Mutating a nanobody against prefoldin subunit alpha

The starting design was a 115-residue nanobody (VHH) set against helices of prefoldin subunit alpha from a Hadesarchaea archaeon. All structures and outcomes here were computed, and none was measured.

Target: MKEEEKLRDVLAQIESYRGLSRLLQQQIAELTAVRSEFSMTLNFLMEMEKMKEGDQILTPVGSGSFIKAKIDSTNVVLVSVGANVVVEKTPKEAREILESRIKEIDETLKTLRENLDKVDERLRSLTPEAEKLMRESRRGT

Starting nanobody: QVQLQESGGGLVQPGGSLRLSCAASGSTSDILLMGWYRQPPGKQREWVATITKRGFANYADSVKGRFAISRDNAKNTVYLQMNDLKPEDTAVYYCNAVTKDDLSWGQGTQVTVSS

Numbering is sequential along each chain, with no antibody scheme. The binder's framework residues Y37, R45 and W105 lay against target L23, and binder W47 against target E30. CDR2 gathered around target E104, while binder L33, V98 and L103 met target T108, L112 and L24, respectively.

Introduced into the binder, L32→A/K53→R/D102→G improved the predicted affinity. A32 settled against target T111, which leucine had only grazed, while R53 lost the backbone hydrogen bond to target E104. In CDR3, the backbones of G102 and T99 now bonded to target N115, and that of K100 to target K118. Glycine may have let the loop fit closer, though no mutation was tested alone. All three were carried forward.

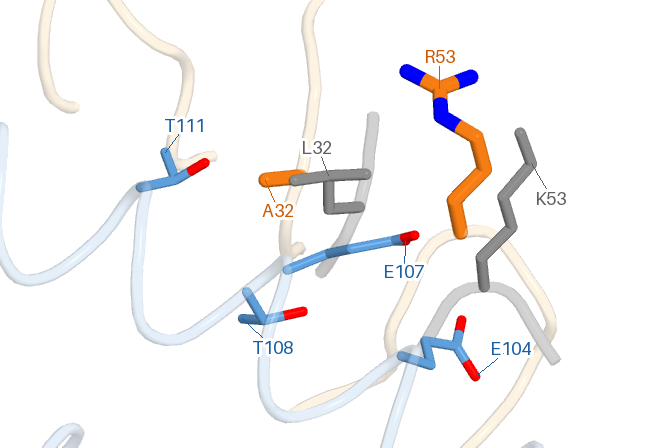
L32→A and K53→R near target E104, T108 and T111, with old side chains gray, new ones orange and target residues blue. Here and below, any dashes link polar atoms that lie close in one sampled model; a bond that most other predictions lack is treated as absent in the text.

Variant K100→R/L103→Q behaved in the model as a severely compromised binder, with no reliable placement. Binder L103 had lain against target L24 and N115, and a polar amide probably suited the leucine poorly, though K100→R may have contributed.

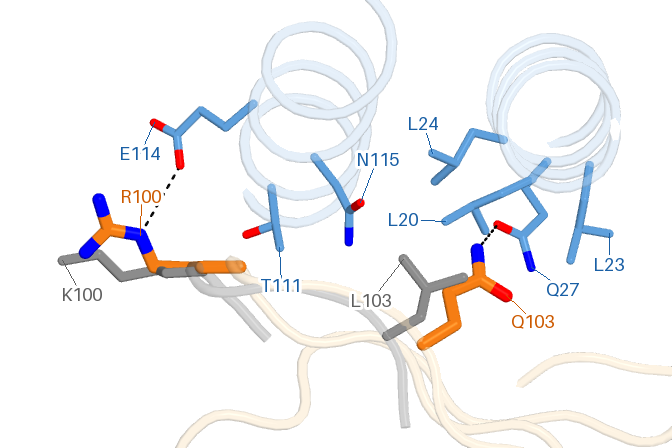
L103→Q and K100→R with target L20, L24 and N115.

For R54→N/G55→L/F56→W, the computed verdict was detrimental. N54 kept the contacts with target E104, and L55 found no steady partner. W56 stayed on target V34, F38 and R101 but traded I105 for L31. These modest shifts did not clearly explain the loss.

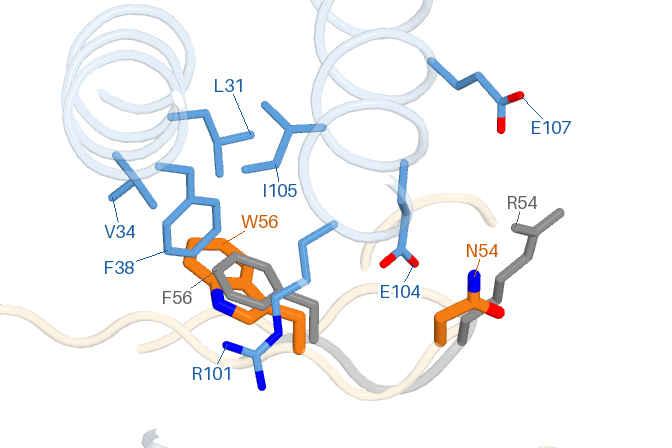
F56→W and R54→N with target L31, V34, F38 and E104.

With R54→D in the binder, predicted binding worsened sharply and the pose became uncertain. R54 had rested against target E104 and bonded to it through the backbone. Aspartate put a negative charge beside that glutamate, so repulsion was a likely cause.

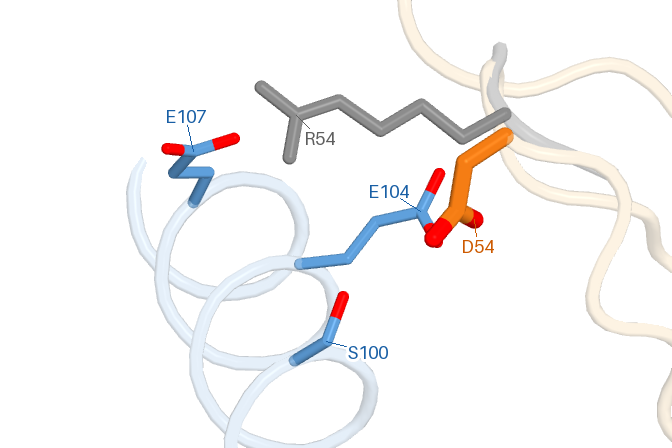
R54→D laid onto the earlier pose, with target S100, E104 and E107.

Introducing L33→V greatly compromised the expected affinity, leaving no dependable pose. Binder L33 had leaned on target T108. Valine is also hydrophobic, but is shorter and branches nearer the backbone, which suggested that reach and shape mattered here.

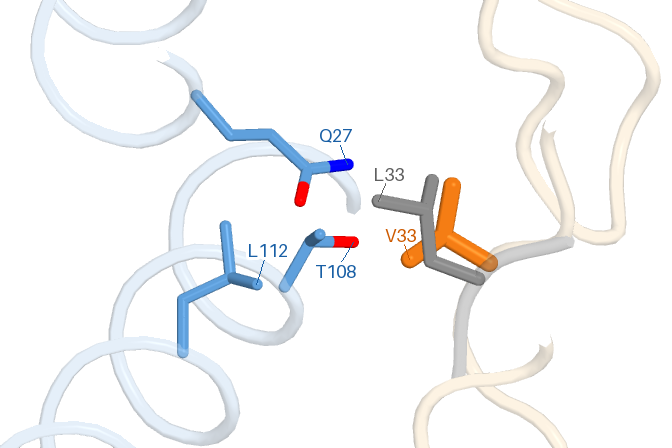
L33→V with target Q27, T108 and L112.

Variant T52→K/F56→E/V98→K was modelled as a far poorer binder that could not be placed with confidence. T52 had hydrogen-bonded to target E104, F56 had covered a largely nonpolar patch including target V34 and F38, and V98 had met target L112. Charges at the latter two sites were probably costly to bury.

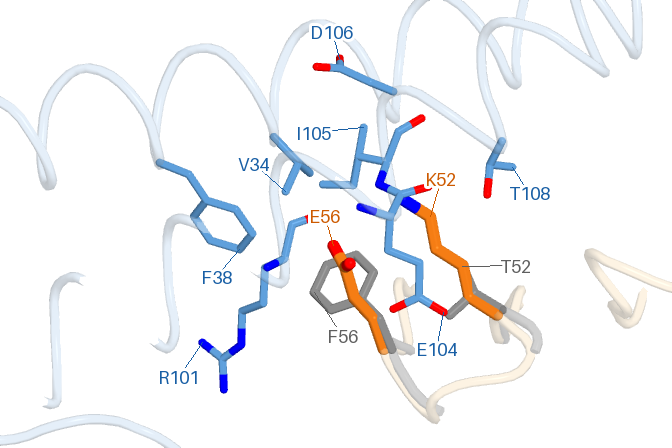
F56→E and T52→K laid onto the earlier pose, with target V34, F38 and E104.

The prediction for A32→G/R54→I/L103→A was strongly detrimental, with no trustworthy complex. The mutations trimmed side chains that had met target T111 and L24 and put a hydrophobic one beside target E104. Any of these could have been responsible.

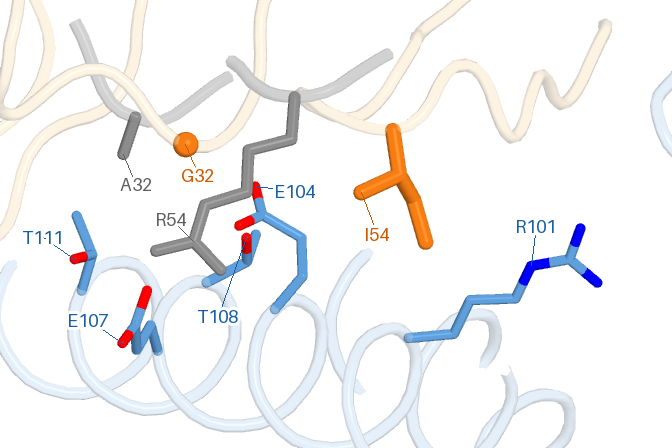
R54→I and A32→G with target E104, T108 and T111.

With T52→Y/K100→Q, modelled binding was much worse and the nanobody found no clear position. A bulky ring plausibly could not reproduce threonine's short hydrogen bond to target E104. K100 had bonded to target K118 through its backbone, so its side chain's role was unclear.

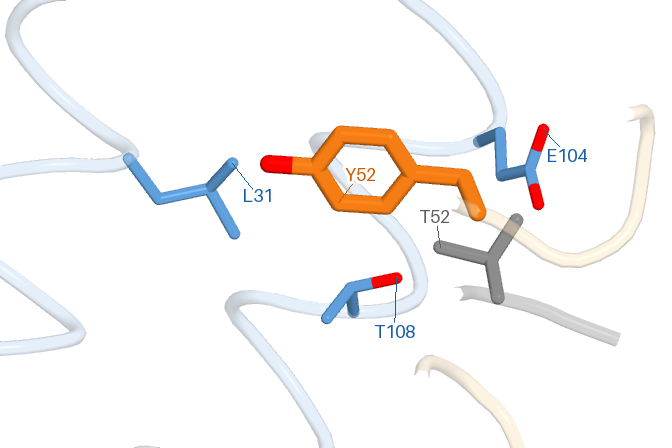
T52→Y with target L31, E104 and T108.

Introduced together, T52→H/R54→S/V98→D badly compromised the predicted affinity and left the pose unresolved. Two partners of target E104 changed, and a carboxylate replaced the valine against target L112. That last pairing looked unfavorable, but its share of the loss was unknown.

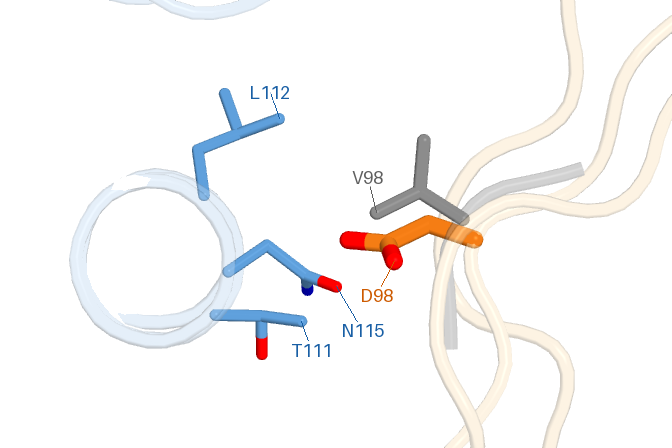
V98→D laid onto the earlier pose, with target T111, L112 and N115.

Variant T50→D behaved computationally as a much weaker binder, without a credible pose. Binder T50 had only brushed target Q27, so lost contact explained little. Perhaps the interface could not accommodate a partly buried charge there.

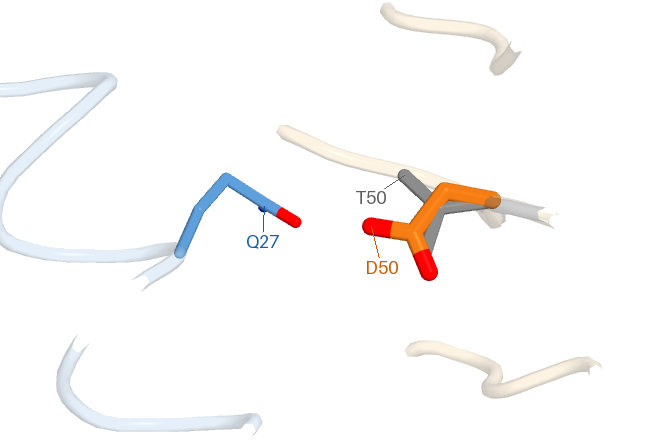
T50→D laid onto the earlier pose, with target Q27.

For L103→R, the model's verdict was heavily detrimental, and no firm placement emerged. Like the earlier glutamine, arginine brought a polar group to a position facing target L24, where nonpolar contact appeared to be preferred.

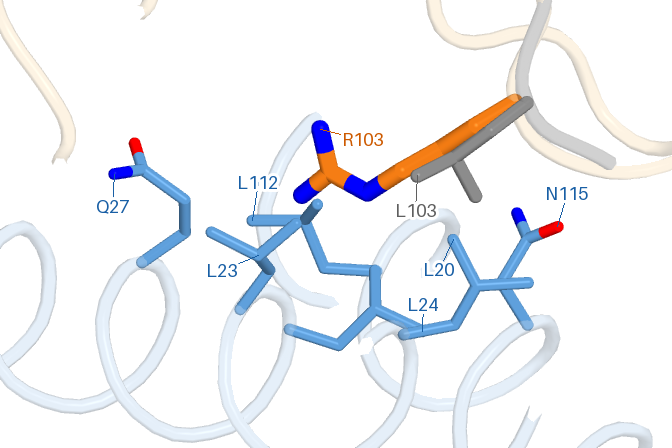
L103→R laid onto the earlier pose, with target L20, L23 and L24.

With L33→E in the binder, expected binding fell steeply and the pose was again uncertain. Glutamate offered length but put a charge where leucine had met target T108. Together with valine, this suggested a need for both leucine's shape and its nonpolar character.

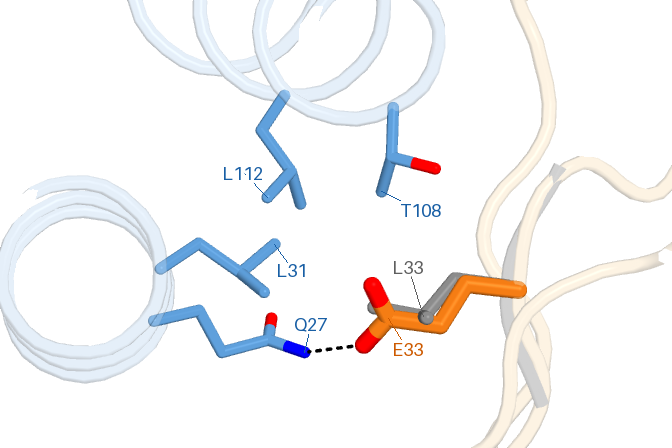
L33→E with target Q27, L31, T108 and L112.

Introducing V98→L/G102→A improved the computed affinity over the best design so far. Where valine had met target L112, the longer L98 also reached T111 and N115, and A102 kept the backbone bond to N115. Binder K100 gained a backbone bond to target N115, and binder D101 a salt bridge to target K118. Binder L103 shifted from target L24 and N115 to L20. Fuller packing may have helped, though the two mutations were not separated. Both were kept.

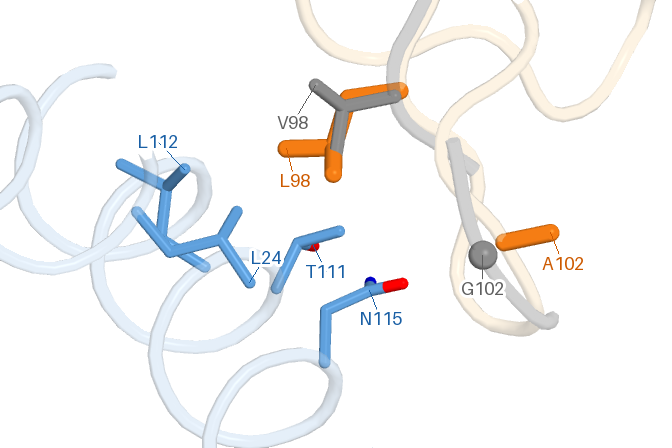
V98→L and G102→A with target T111, L112 and N115.

Variant L103→M was predicted to be an improved binder. M103 spanned target L20 and L24, where leucine had been resting on L20. Binder Q44 and the R45 backbone also gained hydrogen bonds to target R22. Methionine's flexible, nonpolar chain seemed to suit this leucine patch, consistent with the losses in variants carrying glutamine, arginine or alanine. It was carried forward.

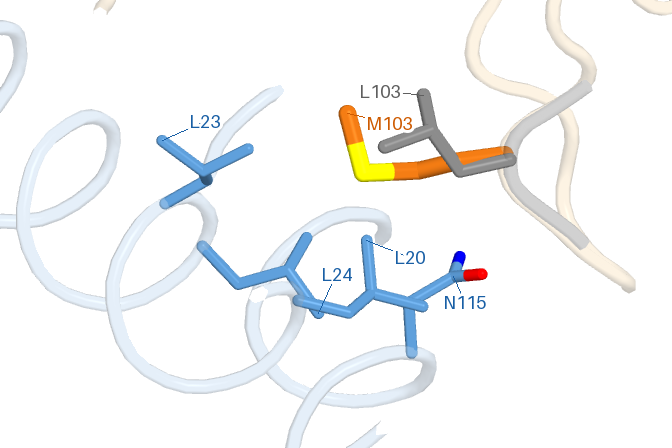
L103→M with target L20, L23 and L24.

For A32→N/T52→Y, the modelled verdict was strongly detrimental. N32 gained a hydrogen bond to target T108, but Y52 gave up the one to target E104 and lay against L31 and T108 instead. Binder W47 lost target Q26 and Q27, and binder F56 moved from target V34 to R101 and I105. The tyrosine may have pushed the interface out of register, although it was never tested alone.

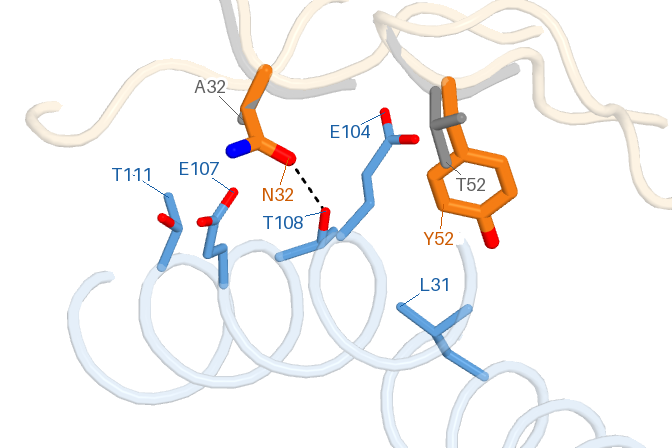
T52→Y and A32→N with target L31, E104 and T108.

With N58→G in the binder, predicted binding worsened greatly, with no convincing pose. N58 had made only glancing contact with target E30 and V34, which did not account for the drop. Glycine may have loosened the support for CDR2.

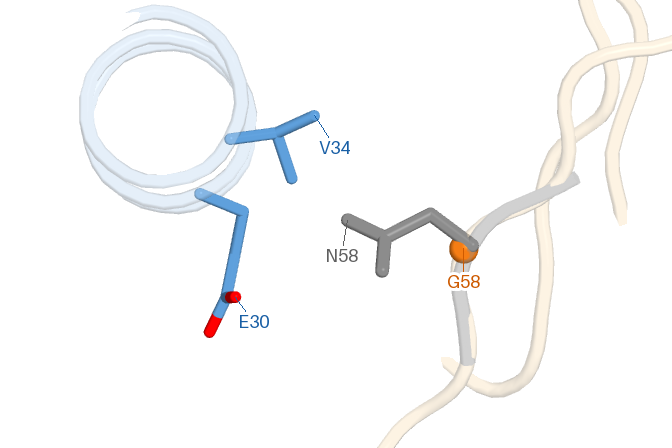
N58→G laid onto the earlier pose, with target E30 and V34.

The best design overall carried L32→A/K53→R/V98→L/D102→A/L103→M relative to the start. It had a confidently modelled interface and was predicted to bind far better.

Final nanobody: QVQLQESGGGLVQPGGSLRLSCAASGSTSDIALMGWYRQPPGKQREWVATITRRGFANYADSVKGRFAISRDNAKNTVYLQMNDLKPEDTAVYYCNALTKDAMSWGQGTQVTVSS

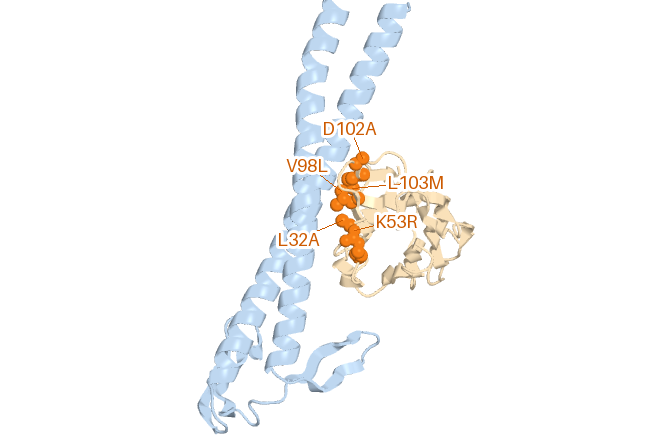
The whole final complex, with the target pale blue, the binder pale orange and side chains that differ from the start as orange spheres.

On this target, the predictions favored well-fitted nonpolar side chains at binder positions 33, 56, 98 and 103: leucine against target T108, phenylalanine against V34 and F38, leucine against L112, and methionine across L20 and L24. Framework Y37 and W105 covered target L23, and W47 lay along Q26, Q27 and E30.

The favored polar contacts were binder T52 and the backbones of R53 and R54 with target E104, binder T50 with target Q27, and binder Q44 and R45 with target R22. CDR3, with a small residue at 102, supplied backbone bonds to target N115 and K118, plus the D101 salt bridge. The predictions argued against acids at binder 33, 50 and 54, valine at 33, arginine at 103 and glycine at 58. They also disfavored larger residues at 52 and charges at 56 or 98, though that evidence came only from combined mutations.